An antibody Fv against an RNA polymerase alpha C-terminal domain protein

The target was a Sphingobacteriaceae protein containing an RNA polymerase alpha subunit C-terminal domain, and our sequence may be just one domain of it. The site spanned helices and loops, with both charged and nonpolar side chains. Every structure and binding effect here was computed, not measured.

Target sequence: MNKMSELEKLTGLETLPLNQHPLSASFIKTCNKIGWLTIEDIFNAGLEKVAEHPKINDEWFDELLAYLRELGMLYRMNP

Starting heavy and light chains: VH: QVQLVQSGAELKKPGSSVKVSCKASGYTFTRRDMNWVKQAPGQGLEWIGRINPRTGKTHYNQDFKDKATLTVDKSTNTAYMELSSLRSEDTAVYYCARDYYASFDDWGQGTLVTVSS VL: DIQMTQSPSTLSASVGDRVTITCKASENVYKNLSWYQQKPGKAPKLLIYGASILHTGVPSRFSGSGSGTDFTLTISSLQPDDFATYYCGQERGYLFTFGQGTKVEVK

Predicted complex (target, then binder):
């Protein structure tokens, strides 16, 4: 009967394993090498440290931003 | 430290075109979309479009699809907006604005484009 | 297209007043809502992003709230520097829309 709020849906997505998201295999492989298993792990690492990470390239970063934008989660990229 | 410096004011005749520049410094140009915003005299803000400086991919407000063309030059960290077939209602201040988590944190100083016959 | 409607269009207030401006989206924009301040002859200045997060250097008398479609900017005690025009803006699907603006002027 109760509808899940948009915020509750987005929070559930943050903890969903990355391999269950519609993300490229290359994206997921890079995340696994770094030890990021969820979107929450990425946010906890801090996006400036993410952007400077030696295993991260521009294509990975573009994919992340595009996906977060589609989900309405882009606001979670705190400086 | 972040700066967006726009080109100077333009006075144009109807039917001509204009290209406004926005030179960025103080951040990694390729990792933030550049946005353009129109403000006609005494009016509100109107979003024109955005460009990904790495790929050149654009998205436009439907009202500006046939008016504005956005480009970048990565070698000079400069974004451009070209307005075509100028009319009097194109008279406005035009801003560039840097993308910031679904918002715009840094803005250029604005470029006045005046179209008069 | 998502439409953003601000209320009121113009607001007369005195220093010390609590000022409330609302912004309503025609569709769900989650928390991808931002507030801007603009003074005549100047570029807009970001106040709040993510509906409620103060941008660096913004005084704590400014606050934002809301999610989904209904959002509020509040100035807890209006200061002389706060007479300006305020805009909300939203992003969804790579498209951005501003509200029409709210002018806060001296009563």
């Amino acid at each position: 009967m109760n509808k899940m709020s948009e915020l509750e849906k987005l929070t559930g997505l943050e903890t969903l394993p990355l391999n269950q998201h519609p993300l490229s295999a290359s994206f997921i492989k890079t995340c696994n090498k770094i030890g990021w298993l969820t979107i929450e792990d990425i946010f906890n690492a801090g996006l400036e440290k993410v952007a400077e990470h030696p295993k991260i390239n521009d294509e990975w970063f573009d994919e992340l931003l595009a996906y977060l934008r589609e989900l309405g989660m882009l606001y979670r990229m705190n400086p | 430290q972040v700066q967006l410096v726009q080109s100077g004011a333009e006075l144009k005749k109807p039917g001509s075109s204009v290209k406004v520049s926005c030179k960025a410094s103080g951040y990694t140009f390729t990792r933030r979309d550049m946005n353009w915003v129109k403000q006609a005299p005494g009016q509100g803000l109107e979003w024109i479009g955005r460009i990904n400086p790495r790929t050149g991919k654009t998205h436009y407000n439907q009202d500006f699809k046939d008016k504005a063309t956005l480009t970048v030059d990565k070698s000079t960290n400069t974004a451009y907006m070209e307005l075509s077939s100028l009319r009097s209602e194109d008279t406005a201040v035009y801003y560039c604005a840097r993308d910031y988590y679904a918002s715009f944190d840094d803005w250029g100083q604005g470029t006045l484009v005046t179209v008069s016959s | 297209d998502i439409q953003m409607t601000q209320s009121p269009s113009t607001l007369s207030a005195s220093v010390g007043d609590r000022v409330t401006i609302t912004c309503k989206a025609s569709e769900n924009v989650y928390k991808n809502l931002s507030w801007y301040q603009q003074k005549p002859g100047k570029a807009p200045k970001l106040l709040i992003y993510g509906a409620s997060i103060l941008h660096t250097g913004v005084p704590s008398r400014f606050s934002g709230s809301g999610s989904g479609t209904d959002f509020t900017l509040t100035i807890s005690s209006l200061q002389p520097d706060d007479f300006a025009t305020y805009y909300c803006g939203q992003e969804r699907g790579y498209l951005f829309t501003f509200g029409q603006g709210t002018k806060v002027e001296v009563k």

Numbering runs sequentially along each chain. Antibody residues are labelled heavy or light, and all others belong to the target. Each mutant was made from, and compared with, the best design so far, called the reference.

We began with heavy Tyr101Met in CDR-H3, which was predicted to loosen the grip on the target. The tyrosine had rested against Leu47, Met77, Asn78 and Pro79 and hydrogen-bonded to the Met77 backbone. The mutant had no reliable docked structure. In these surroundings, methionine perhaps could not make up for the ring and its hydroxyl.

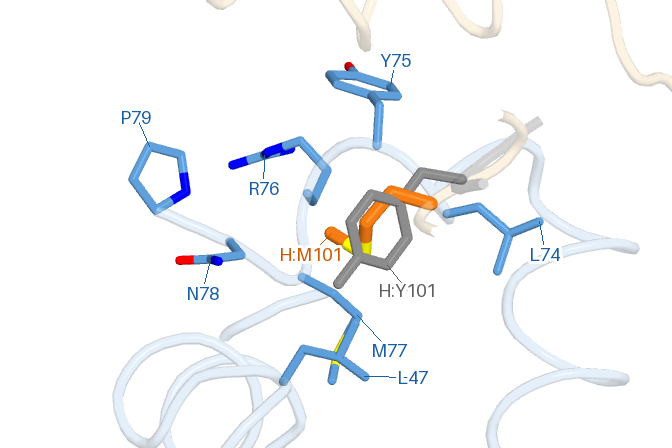
Heavy Tyr101Met near Leu47, Met77, Asn78 and Pro79, with the old side chain gray, the new one orange and target residues blue. Here and below, any dashes link polar atoms that lie close in one sampled model; the text goes by what most predictions agree on, which may be fewer bonds.

Once light Gly50Val was in CDR-L2, predicted affinity was lower. The glycine had only grazed Tyr75, and the mutant could not be placed with confidence. A branched side chain may have lacked room, or strained a backbone suited to glycine.

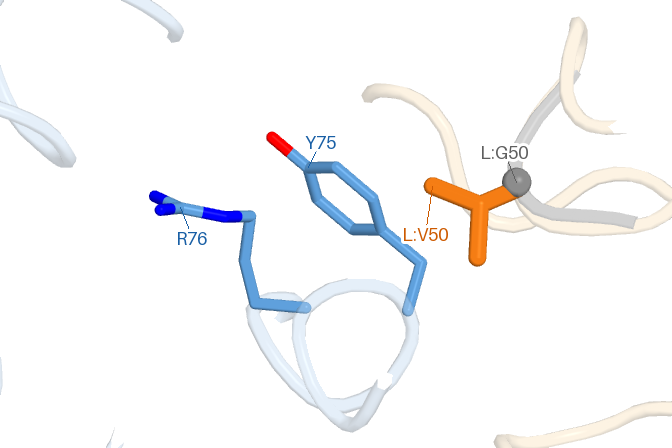
Light Gly50Val near Tyr75 and Arg76, overlaid on the reference pose.

When heavy Tyr100Phe and light Leu95Glu were introduced together, modelled binding weakened. Heavy Tyr100 had leaned on Pro79, while light Leu95 in CDR-L3 had no lasting target contact. The pose became uncertain, and the lost hydroxyl could not be separated from the added charge.

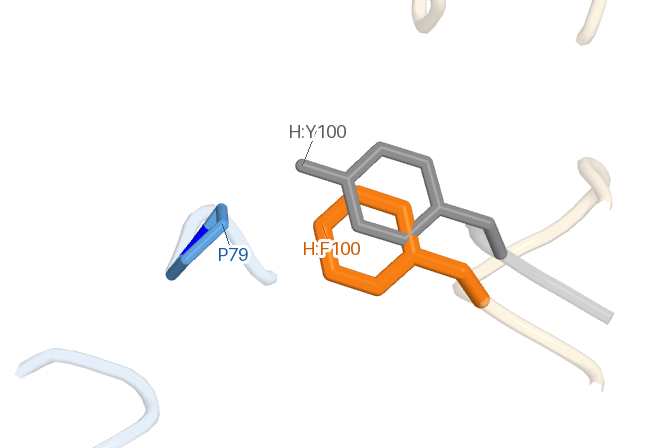
Heavy Tyr100Phe beside Pro79.

After heavy Arg50Phe in CDR-H2, the binder showed a predicted loss of affinity. The arginine had sat close to Arg69, so removing it might have relieved repulsion, yet no dependable pose emerged. The target contacts did not explain this result.

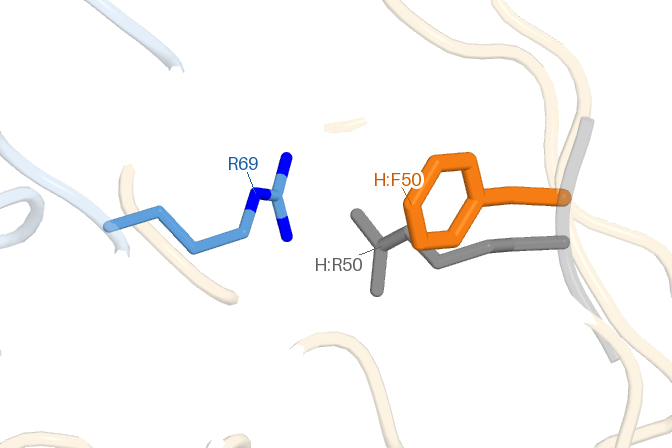
Heavy Arg50Phe beside Arg69.

For heavy Arg31Lys in CDR-H1, computed affinity was lower than the reference's. The arginine had formed a salt bridge with Asp58, hydrogen-bonded to the Ala51 backbone and lain against Phe61. Lysine kept the charge but gave no convincing complex, suggesting that the flat guanidinium group, with its several hydrogen-bond donors, mattered too.

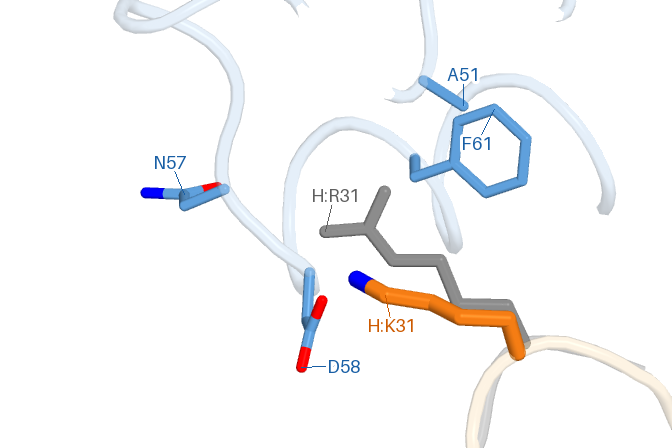
Heavy Arg31Lys near Ala51, Asp58 and Phe61, overlaid on the reference pose.

The grip of the light Gly50Asp mutant was predicted to loosen. Where glycine had brushed Tyr75, aspartate left the docking unresolved. Since nonpolar and charged replacements had both fared worse, I suspected limited space or a backbone preference.

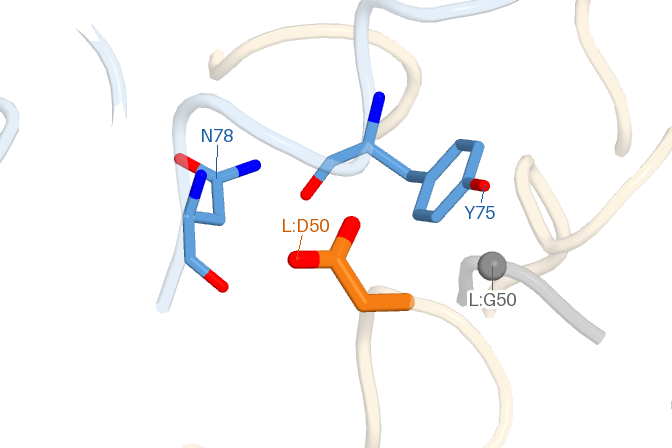
Light Gly50Asp near Tyr75 and Asn78.

Once heavy Asn52Ser, light Lys31Ser and light Tyr49Trp were in place, expected affinity fell. Heavy Asn52 had skimmed Asp62, light Lys31 had packed against Tyr75, and light Tyr49, in the framework, had lightly touched Tyr75, Asn78 and Pro79. No trustworthy pose remained. Lost packing or crowding by tryptophan could have contributed, but neither was tested alone.

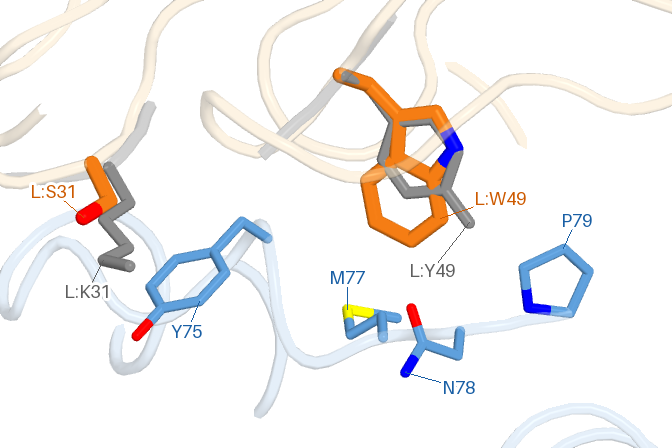
Light Lys31Ser and Tyr49Trp near Tyr75, Asn78 and Pro79, overlaid on the reference pose.

When light Tyr30Arg and Tyr94Trp were introduced, predicted binding was essentially unchanged. At light position 30 in CDR-L1, contact shifted from Gly72 to Leu10. In CDR-L3, the larger ring kept the tyrosine's contact with Arg69 and also reached Ala66. The extra surface brought no net benefit, and the reference stayed.

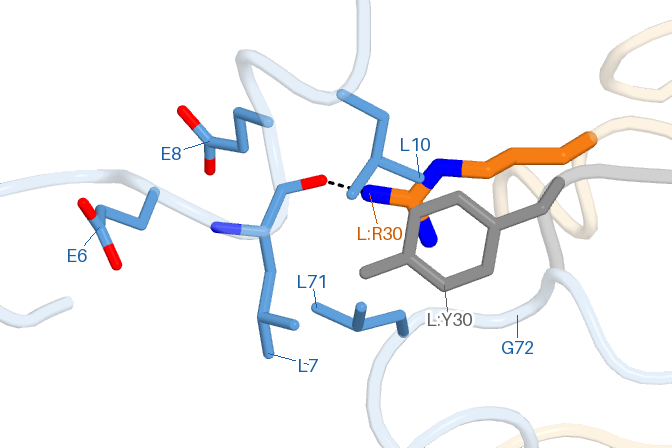
Light Tyr30Arg near Leu10 and Gly72.

After light Tyr30Arg and Ile53Tyr, modelled affinity was on a par with the reference. This time the arginine traded the Gly72 contact for a salt bridge with Glu6 and a hydrogen bond to the Leu71 backbone. In CDR-L2, the new tyrosine packed against Tyr75, which isoleucine had scarcely reached. Exposed polar contacts compete with water, which may explain why they added so little. Neither replacement was kept.

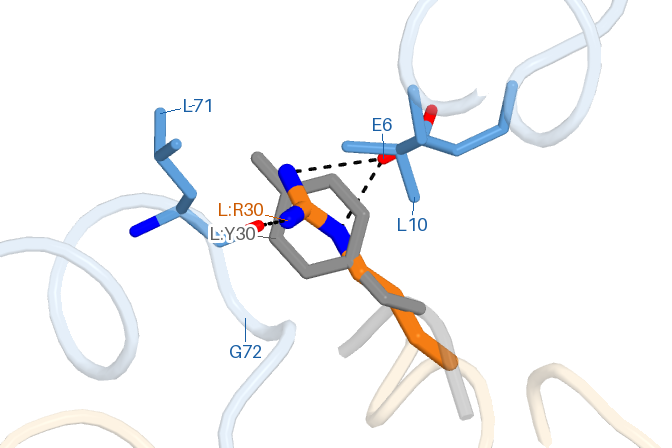
Light Tyr30Arg near Glu6, Leu71 and Gly72.

For heavy Arg54His with light Tyr49Phe and Tyr94Leu, predicted affinity was lower. Heavy Arg54 in CDR-H2 had lain against Asp58 and paired with Asp62, light Tyr49 had been a marginal contact, and light Tyr94 had covered Arg69. The mutant found no settled pose. Histidine, shorter and mostly neutral, may have lost the salt bridge, though losing the ring over Arg69 was another candidate.

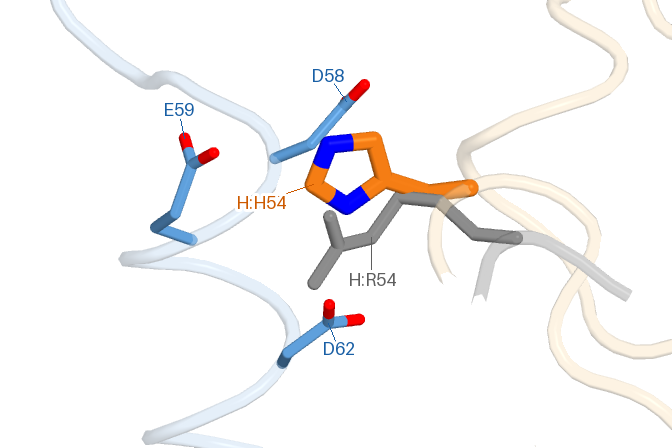
Heavy Arg54His near Asp58, Glu59 and Asp62.

With heavy Tyr101Met, light Tyr30Gln and light Tyr49Gly together, the predicted grip tightened. Methionine gave up the tyrosine's hydrogen bond and its contacts with Asn78 and Pro79, settling among Leu47, Leu65, Leu74 and Met77, a greasy patch suited to a flexible nonpolar chain. Light Gln30 still met Gly72, while light Gly49 retained only a faint contact with Asn78. Elsewhere, the heavy Thr28 backbone hydrogen-bonded to Glu52, heavy Arg32 paired with Glu48, and light Asn32 packed against Tyr75.

Remember that the same methionine had fared worse alone, so its effect depended on its companions. Removing the light Tyr49 ring perhaps let the target sit differently. All three replacements went into the new reference.

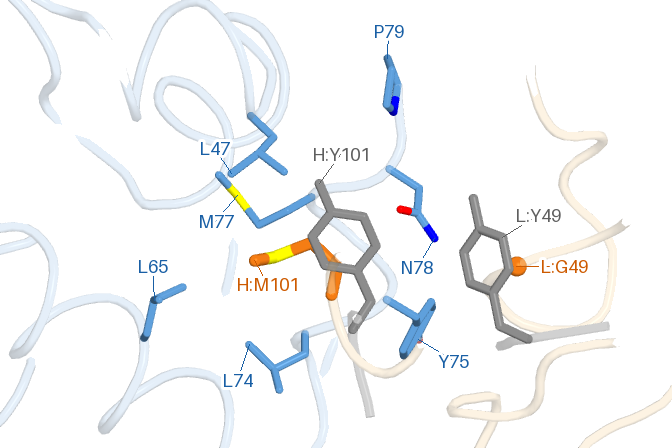
Heavy Tyr101Met and light Tyr49Gly near Leu47, Leu65, Leu74, Met77 and Asn78.

Once heavy Thr30Ala and Met101Glu were in the sequence, predicted affinity was far lower. The CDR-H1 threonine had hydrogen-bonded to Asp58, and the methionine had occupied the greasy patch. No credible pose survived. Burying a carboxylate among leucines would be costly, although the missing threonine hydroxyl may also have counted.

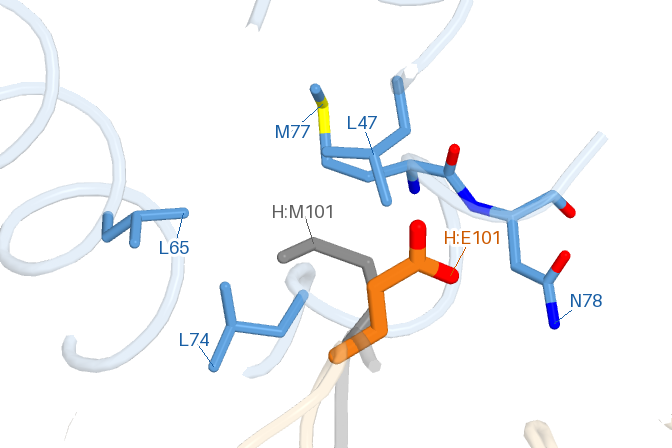
Heavy Met101Glu near Leu47, Leu65, Leu74 and Met77.

When heavy Arg31Gln and Arg54Lys were introduced, modelled binding weakened sharply. Heavy Arg31 had engaged Asp58, Phe61 and the backbones of Ala51 and Ile56, while heavy Arg54 had stretched along Asp58 and Glu59 and paired with Asp62. Docking became unreliable, plausibly because this acidic stretch lost both guanidinium partners at once.

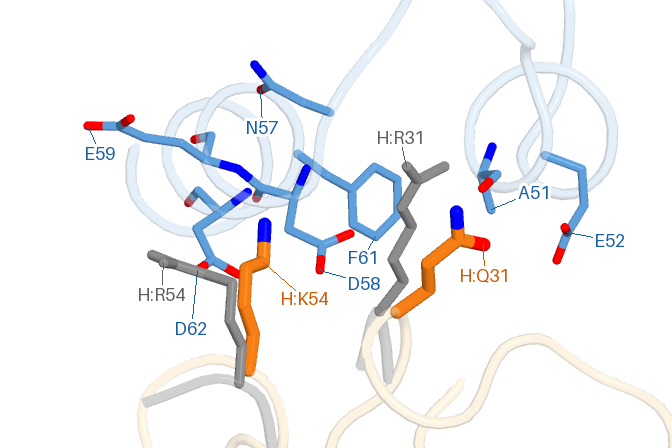
Heavy Arg31Gln and Arg54Lys near Ala51, Asp58, Phe61 and Asp62, overlaid on the reference pose.

After heavy Tyr100Leu and Ala102Val, the binder showed a predicted gain in affinity. The tyrosine had by then been resting on Leu47, whereas leucine lay against Asn78 and hydrogen-bonded to it through its own backbone. Valine packed against Leu74 and Tyr75, where alanine had only brushed Leu74. This closer CDR-H3 fit apparently outweighed losing the bond from heavy Thr28 to Glu52 and the packing of heavy Arg31 on Ile56 and heavy Arg32 on Leu47. The pair shared the credit, and the mutant became the reference.

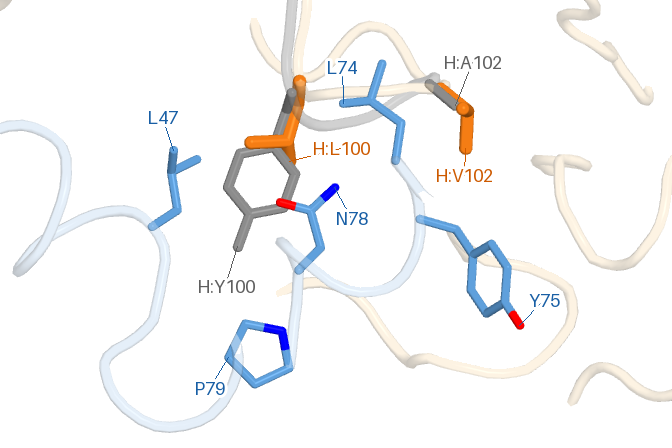
Heavy Tyr100Leu and Ala102Val near Leu47, Leu74, Tyr75 and Asn78.

For heavy Arg31His and Arg32Tyr with light Gly50Phe, computed affinity was far lower. Heavy Arg31 had held its network around Asp58, while heavy Arg32 and light Gly50 had merely skimmed Leu47 and Tyr75, respectively. The complex could not be modelled confidently. Heavy Arg31 and light Gly50 had each proved sensitive alone, so either could have been responsible.

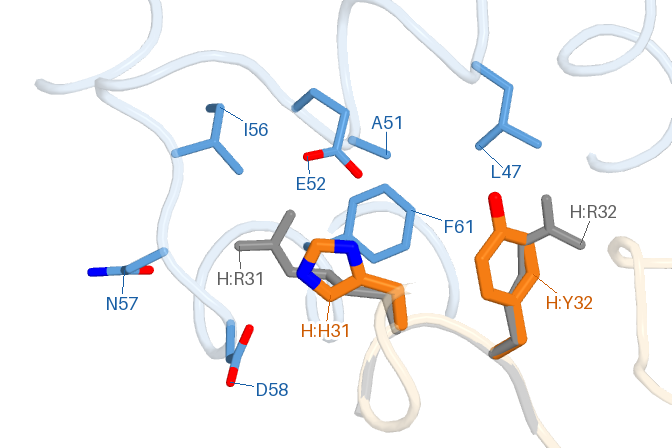
Heavy Arg31His and Arg32Tyr near Leu47, Ala51, Asp58 and Phe61, overlaid on the reference pose.

The grip of the heavy Thr55Asn mutant was predicted to tighten greatly. Both old and new residues at this CDR-H2 position hardly reached Asp62, so direct contact did not explain the gain. Elsewhere, heavy Arg31 gained packing against Ala51 and Ile56, and heavy Arg32 against Leu47, while heavy Arg54 lost a salt bridge with Glu59. Asparagine often suits tight turns and may have steadied the loop. This became the reference.

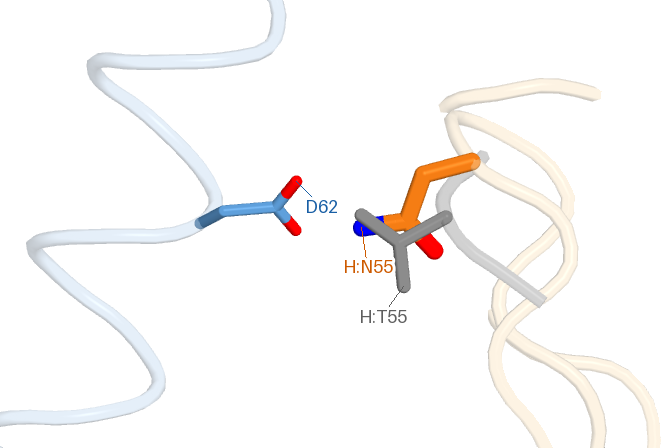
Heavy Thr55Asn beside Asp62.

Once heavy Arg31Ser and Leu100Pro were in place, expected affinity dropped steeply. The arginine had contacted Ala51, Ile56, Asp58 and Phe61, and the leucine had provided packing and a backbone hydrogen bond at Asn78. No secure pose was found. Serine was probably too short to reach Asp58, and proline, which lacks an amide hydrogen, may have disrupted the CDR-H3 backbone.

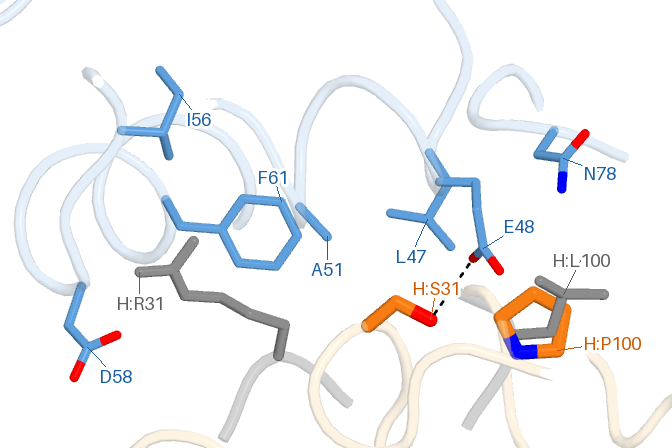
Heavy Arg31Ser and Leu100Pro near Ala51, Ile56, Asp58, Phe61 and Asn78.

The best design overall carried heavy Thr55Asn, Tyr100Leu, Tyr101Met and Ala102Val, with light Tyr30Gln and Tyr49Gly. It had a confidently modelled interface and was predicted to bind far better than the starting design.

Its sequence: VH: QVQLVQSGAELKKPGSSVKVSCKASGYTFTRRDMNWVKQAPGQGLEWIGRINPRNGKTHYNQDFKDKATLTVDKSTNTAYMELSSLRSEDTAVYYCARDLMVSFDDWGQGTLVTVSS VL: DIQMTQSPSTLSASVGDRVTITCKASENVQKNLSWYQQKPGKAPKLLIGGASILHTGVPSRFSGSGSGTDFTLTISSLQPDDFATYYCGQERGYLFTFGQGTKVEVK

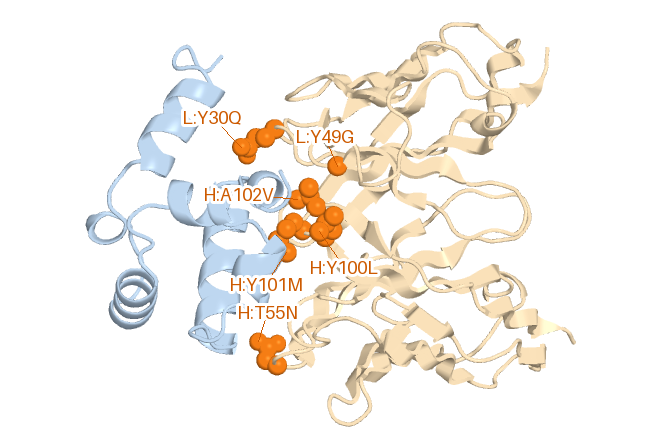
The whole final complex, with the target pale blue, the binder pale orange and side chains differing from the start as orange spheres.

So what did this target want? On its acidic side, the predictions favored arginine at heavy 31, against Asp58, Phe61 and the Ala51 backbone, and probably at heavy 54, against Asp62. They favored asparagine at heavy 55, apparently for an indirect reason. Across the patch from Leu47 and Leu65 to Leu74, Tyr75, Met77 and Asn78, they favored leucine, methionine and valine at heavy 100 to 102, in the company of light Gln30 and Gly49. Arg69 stayed paired with light Glu91 and covered by an aromatic ring at light 94, while light Lys31 and Asn32 held Tyr75 and the Gly72 backbone.

The predictions argued against replacing heavy Arg31, even with lysine, putting phenylalanine at heavy 50, or adding a side chain at light Gly50. More tentatively, since these came with other replacements, they argued against a charge at heavy 101 and proline at heavy 100.